Mutating a minibinder against the leucine-responsive regulatory protein

The starting design is an 80-residue minibinder that lays a β-strand alongside a strand of its target, the bacterial leucine-responsive regulatory protein, and rests a helix on the neighbouring surface.

Target sequence: MRKIDLDTMDRRILDTVQADGRISNADLADRVGLSPSACHRRLRRLEEEGVVEGYVALLNGGVLGRGMSVFVSITLDRQQEQDLAAFEAKVRECPEVMECYLMAGDSDYLLRVLVQDGADYERLHTQMLTRLPGVARVRSSFTLRTVAKRTAIPTD

Starting binder sequence: SDSLSDRTLTLTYDPKDPKAVEVVFLAIRAWQTALDGPDDPAARREADELLEEVRRLAPGDPENERTARAAERSVRRLQQ

Predicted starting complex, target first:
């Protein structure tokens, strides 16, 4: 697997844009110590190489009534390739599922769902979880609070 | 320490078993009620009533009995 080589200036660009994705090219160039044209070329290269996957707004889930994470471990009846694919396709259709991981260990999948509270989780269970194909067992763990949720990846 | 884990709720169940689902959602309601109003006498009574219903429905299935014990532990801890 080939690693992407990042120099010091690339890392400064990445650190800055991870903190402020709406920064103008002029302001970015000024902060990192490049001409506007050099900064633009470096950032565009980082985007084209896939180091920067995209830009999105981050929303406050609590303000929107979606402040509780529930971690859901799923075990399927069968773990053949077609069974995994069917489950995964259906999970991708569910917007409340923020993350879904195929796991090694006692369960097949770990989901993080975002809901308002236990009553909202009951709604999600009835509307979505019961319709996921092949589910044999569910383990749901409710969180008390979010201690940290970080988007910026260390570049060093 | 397990004190923080004692106040949260973790439940395991077969989602195709209607009785298990009923027991689980009663447990979640008891837990949520206790979480929302740990010092409110009406909320404490409601959570206790929901726990009594969970205990009534759980016998006969080890998994439902585990759900009942998890709910009781978490509600009691939240009310302390």
């Amino acid at each position: 697997m080939r690693k992407i080589d990042l120099d010091t200036m690339d890392r400064r660009i990445l650190d800055t844009v991870q903190a402020d994705g709406r920064i103008s090219n002029a302001d970015l160039a000024d902060r990192v110590g490049l001409s506007p044209s050099a900064c633009h070329r470096r950032l565009r290269r980082l985007e084209e190489e896939g180091v920067v996957e995209g830009y999105v707004a981050l929303l406050n889930g609590g303000v929107l009534g979606r402040g509780m994470s529930v971690f859901v471990s799923i075990t399927l009846d069968r773990q053949q390739e077609q069974d995994l694919a069917a489950f995964e396709a259906k999970v991708r259709e569910c917007p409340e599922v923020m993350e879904c991981y195929l796991m090694a260990g006692d369960s097949d999948y770990l989901l993080r769902v975002l809901v308002q509270d236990g009553a909202d989780y009951e709604r999600l269970h009835t509307q979505m979880l019961t319709r996921l194909p092949g589910v044999a067992r569910v383990r749901s763990s409710f969180t008390l609070r979010t201690v940290a949720k970080r988007t910026a990846i260390p570049t060093d | 320490s397990d004190s923080l884990s004692d106040r949260t709720l973790t439940l395991t169940y077969d989602p195709k078993d209607p009785k298990a689902v009923e027991v689980v959602f009663l447990a979640i309601r008891a837990w949520q009620t206790a979480l929302d109003g740990p010092d409110d006498p009406a909320a404490r009574r409601e959570a206790d009533e929901l726990l009594e219903e969970v205990r009534r429905l759980a016998p006969g299935d080890p998994e439902n009995e585990r759900t009942a014990r998890a709910a009781e532990r978490s509600v009691r801890r939240l009310q302390q």

Binder residues L9, L11 and Y13 form backbone hydrogen bonds with target F142, S140 and V138, respectively. From the binder's first helix, V21 and F25 meet target H125, while I28 and W31 cover target F142. All structures and effects described here are computed predictions, assessed at the interface, and none is measured. Each mutant is built from and compared with the baseline, the best design so far.

The first mutant combines L9H and T10D in the binder strand, where L9 pairs with target F142 and T10 touches target R139 and hydrogen-bonds to S141. The result is a large predicted loss. No reliable bound arrangement emerges, so neither mutation can be singled out.

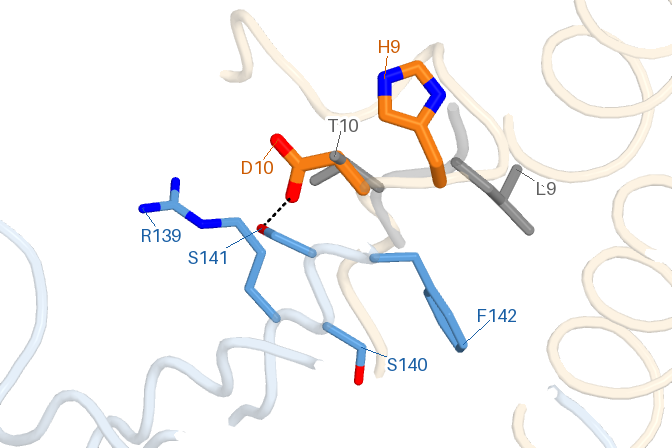
L9H and T10D are shown near target R139, S141 and F142, with old side chains gray, new ones orange and target residues blue. Dashes in these pictures mark polar contacts in a single prediction; the text follows the consensus of the predictions, so the two can differ.

T12D replaces a strand threonine that lies against target R137 and R139. It is predicted to be tolerated, with no clear change, and the baseline stays. The aspartate forms salt bridges with both arginines, but the cost of stripping water from the charges may offset their attraction.

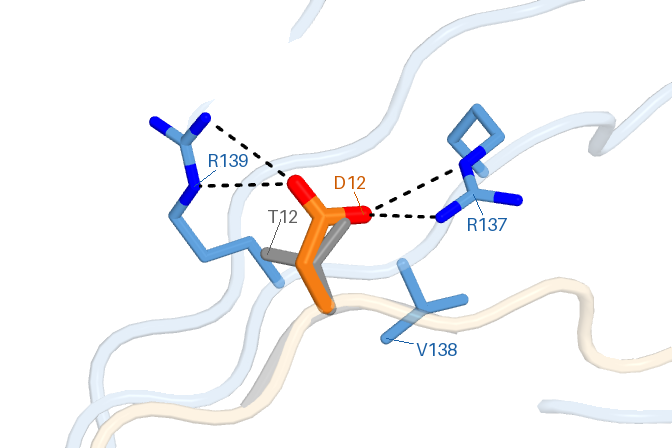
T12D is shown beside target R137 and R139.

Next come L4V, L9E and L35G. Loop residue L4 rests on target L144, helix residue L35 grazes it, and L9 pairs with target F142. This mutant is predicted to bind far worse and has no dependable pose. Removing three leucines could weaken both fold and interface.

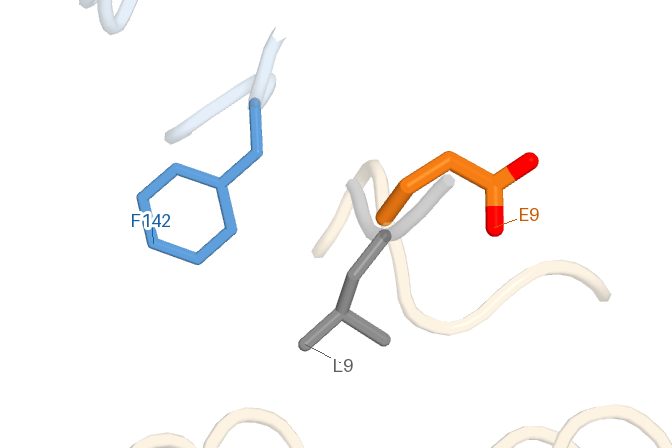
L9E is shown with target F142.

L9Y and P15K alter the same strand position and the loop proline that nestles against target V135, R137 and V138. Together they are expected to hurt badly. The binder cannot be placed with confidence, leaving each mutation's share unknown.

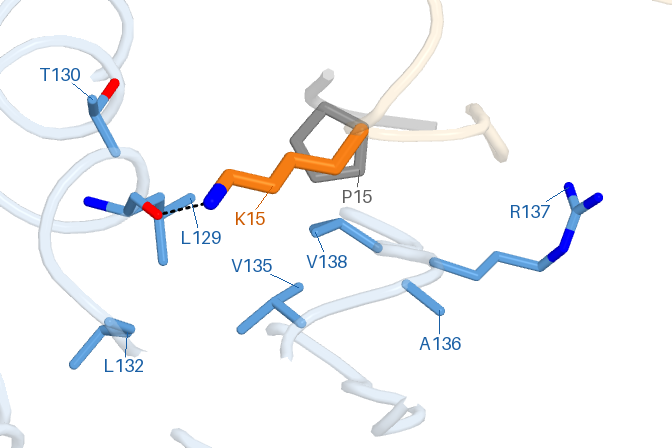
P15K is shown among target residues including V135, R137 and V138.

P15S changes that proline alone, and is predicted to be damaging. Serine only brushes target H125, V135, A136 and V138, suggesting that the proline ring supplies useful nonpolar packing and perhaps steadies the loop.

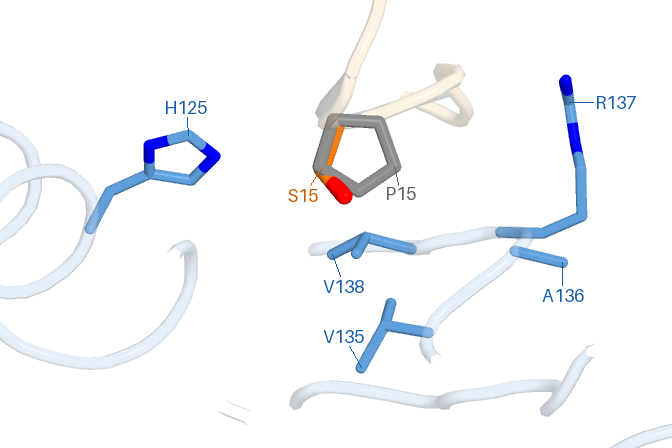
P15S is shown with target H125 and V135 through V138.

T8I changes the loop residue just before the binder strand, which hydrogen-bonds to the backbone of target F142 and leans on L144. The mutant is predicted to bind worse. Isoleucine keeps the L144 contact but loses the hydrogen bond, and binder T10 and T12 lose packing against target S141 and R139, respectively. Threonine probably helps align the strand.

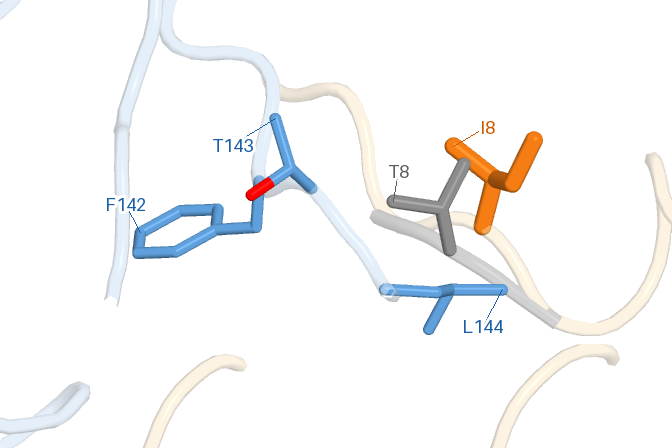
T8I is shown alongside target F142, T143 and L144.

R7Y, K19P and V54I follow. Loop residue R7 skims target L144, while K19 and V54, in the binder's first and second helices, make no lasting target contact. The predicted loss is large, with no trustworthy pose to explain it. Proline may disturb the first helix, although its effect is not isolated.

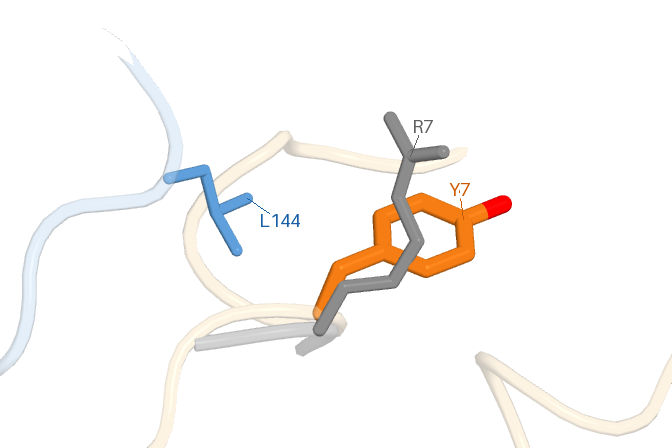
R7Y is shown near target L144, with the mutant overlaid on the baseline pose.

L4M and K16R change two loop residues: L4 contacts target L144, and K16 hydrogen-bonds to the backbone of target V135. The pair is predicted to be advantageous and enters the baseline. M4 only grazes target L144 and R145, whereas R16 forms a salt bridge with target D77 and lies against A136. Arginine's long reach to an acidic partner is a plausible cause, but neither mutation is tested alone.

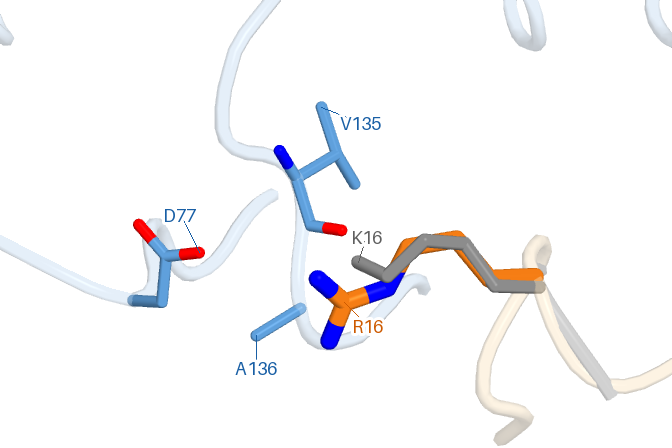
K16R is shown with target D77, V135 and A136.

L9R changes only the strand residue paired with target F142. It is predicted to be severely damaging, and no convincing complex forms. Arginine can make the same backbone hydrogen bonds as leucine, so its long, charged side chain is probably unsuited to the nonpolar surroundings of that phenylalanine.

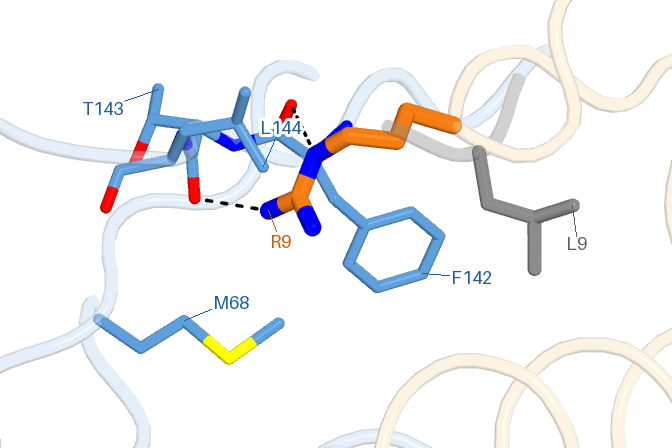
L9R is shown near target M68, F142 and L144.

L9Q is combined with Y13I. L9 pairs with target F142, while Y13 pairs with target V138, packs against it and H125, and in this baseline hydrogen-bonds to Y121 and H125. Predicted binding is far worse. The pose is uncertain, possibly because both ends of the paired strand are disturbed.

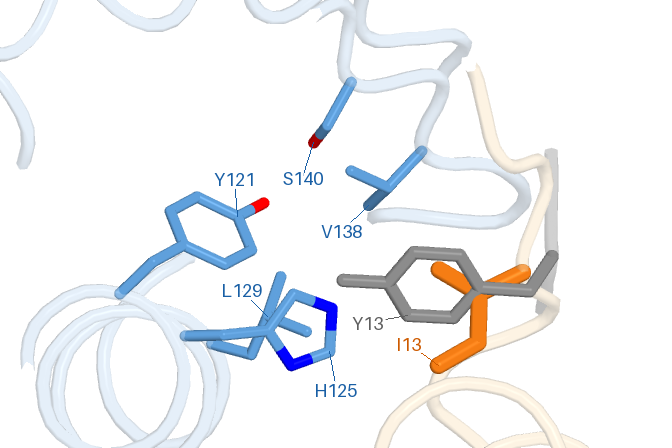
Y13I is shown with target Y121, H125, V138 and S140.

L9Y, T12N and V21S change residues that meet target F142, the R137 and R139 pair, and H125, respectively. The combination is expected to hurt greatly and yields no reliable pose. It shares L9Y with an earlier damaging mutant, which casts suspicion on the tyrosine without proving it responsible.

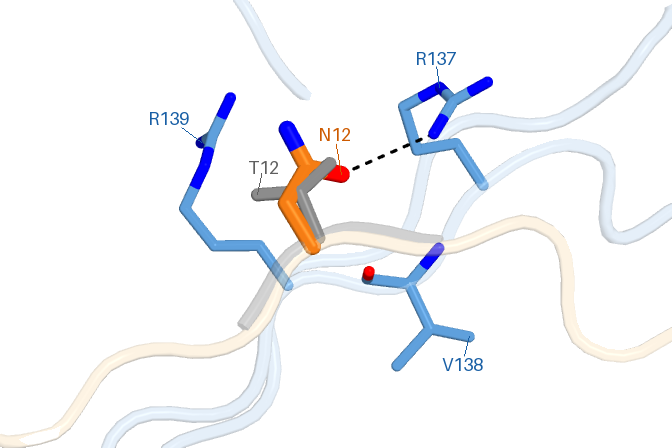
T12N is shown next to target R137, V138 and R139.

V21L enlarges a helix residue that sits against target H125. It brings a predicted gain and is carried forward. The leucine itself makes only light contact with the histidine, while binder Y13 gains a hydrogen bond to target S140 and binder T12 loses its packing on target R139. The benefit may be indirect, arising from how helix and strand settle together.

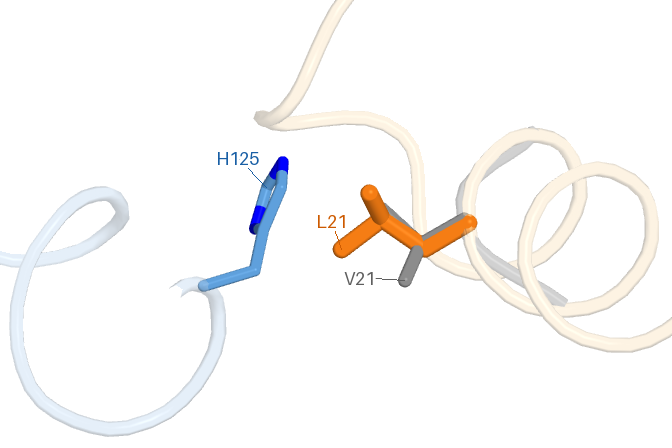
V21L is shown beside target H125.

L9I replaces a leucine that now both pairs with and packs against target F142. The mutation is predicted to be neutral and is not adopted. Isoleucine preserves both interactions, although binder Q32 loses contact with target D117. An aliphatic side chain of the same size apparently serves equally well.

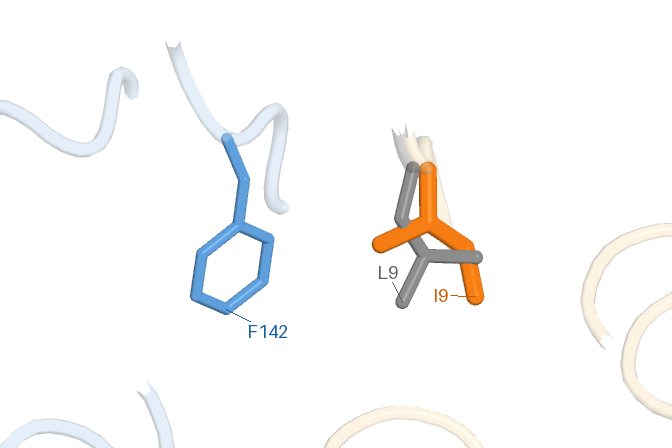
L9I is shown with target F142.

L9F, L11D and F25L alter the strand residues paired with target F142 and S140, and a helix residue lying on target E122 and H125. A large predicted loss follows, with no well-defined complex. Aspartate's poor fit to β-strands could contribute, as could extra bulk at position 9 or the missing ring at 25.

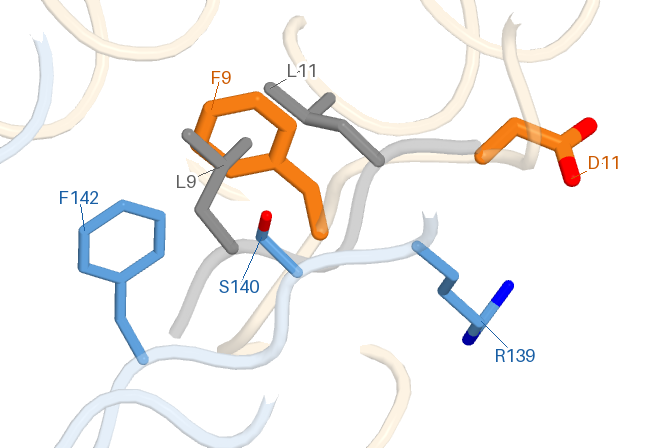
L9F and L11D are shown with target R139, S140 and F142.

P15Y puts a large aromatic residue in place of the proline against target V135, R137 and V138. It is predicted to bind worse. Yet tyrosine contacts target H125, L129, V135 and V138 and hydrogen-bonds to the backbones of L129 and A136. Binder L21 also reaches target L129, while binder T12 loses its packing on target R137. Since both serine and tyrosine fall short, proline's shape and rigidity may matter more than added contacts.

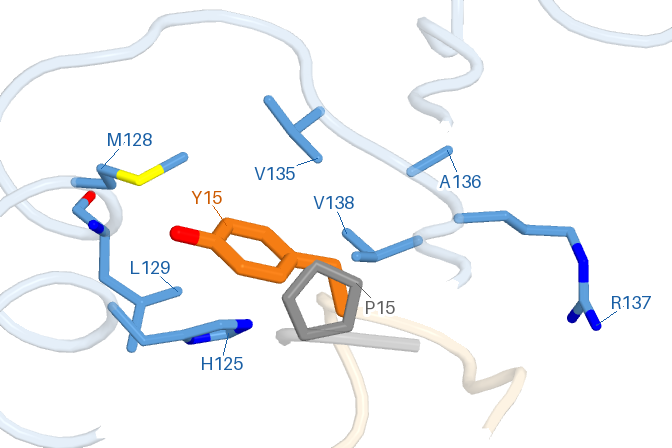
P15Y is shown among target residues including H125, L129, A136 and V138.

L11Q and Q32N come together. L11 pairs with target S140, and helix residue Q32 touches target D117 and hydrogen-bonds to the backbone of G118. The mutations are expected to hurt. Both positions keep their hydrogen bonds, and N32 packs against target G118 instead of D117. Binder L9 loses its packing on target F142, and binder Y13 trades its hydrogen bond to target S140 for one to Y121. Looser packing around the strand may be responsible.

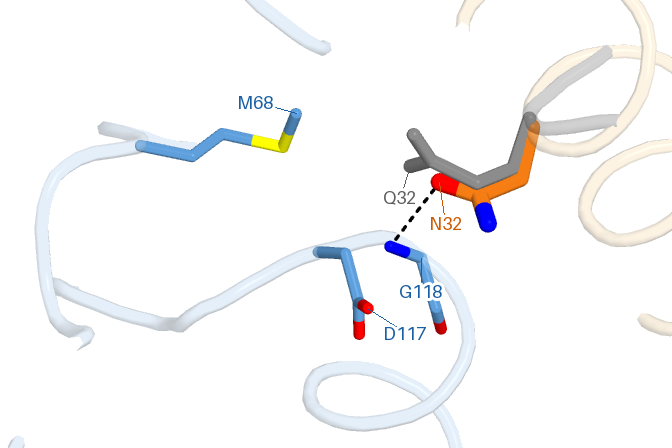
Q32N is shown near target M68, D117 and G118.

M4P, L9I and T12D are then combined. M4 lightly touches target L144 and R145, L9 pairs with and rests on target F142, and T12 contacts target R137. This mutant is predicted to bind better and becomes the baseline. P4 grazes target L144, I9 keeps the leucine's interactions, and D12 forms salt bridges with target R137 and R139. L9I and T12D were each neutral alone, the latter on an earlier baseline, so the gain may come from proline stiffening the loop or from the combination.

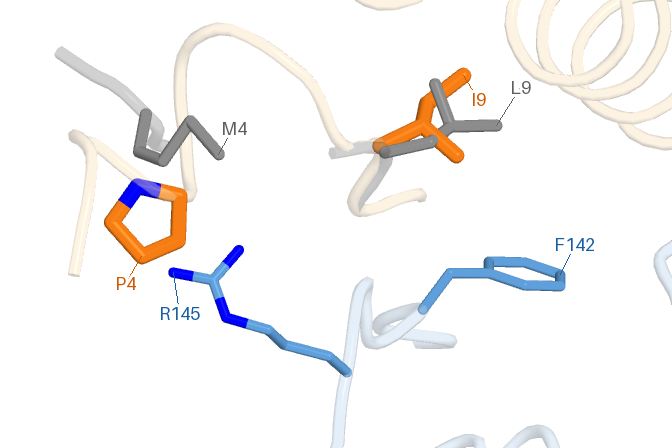
L9I and M4P are shown with target F142 and R145.

The best design overall thus carries L4P, L9I, T12D, K16R and V21L relative to the start. It is predicted to bind far better than the starting design, with a confidently modelled interface.

Final binder sequence: SDSPSDRTITLDYDPRDPKALEVVFLAIRAWQTALDGPDDPAARREADELLEEVRRLAPGDPENERTARAAERSVRRLQQ

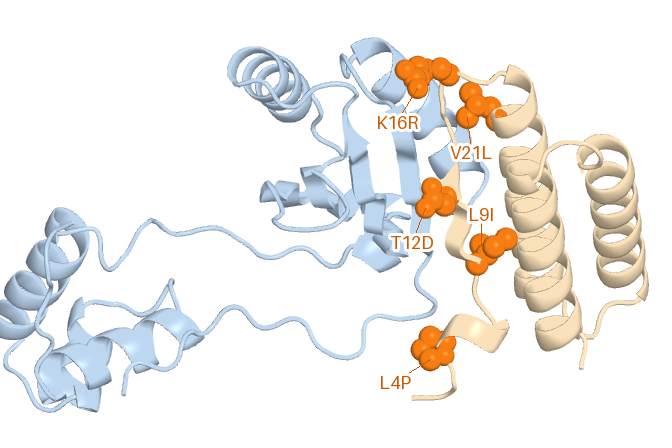
The final complex is shown with the target pale blue, the binder pale orange and the mutated side chains as orange spheres.

For this target, the predictions favor a binder strand paired through positions 9, 11 and 13 with target F142, S140 and V138. Position 9 suits leucine or isoleucine, and the strand is best flanked by a hydrogen-bonding threonine at 8 and a proline at 15. The best design retains T10, L11 and Y13, along with the nonpolar helix face of F25, I28 and W31 over target H125, F142 and M68, and leucine is preferred to valine at 21. Aspartate at 12 and arginine at 16 complement the target's R137, R139 and D77, although a new salt bridge alone need not bring a predicted gain. The predictions argue against arginine at 9, isoleucine at 8, and serine or tyrosine at 15. On the weaker evidence of combined mutations, they also discourage other polar or aromatic residues at 9, polar residues at 11 and proline at 19 in the first helix.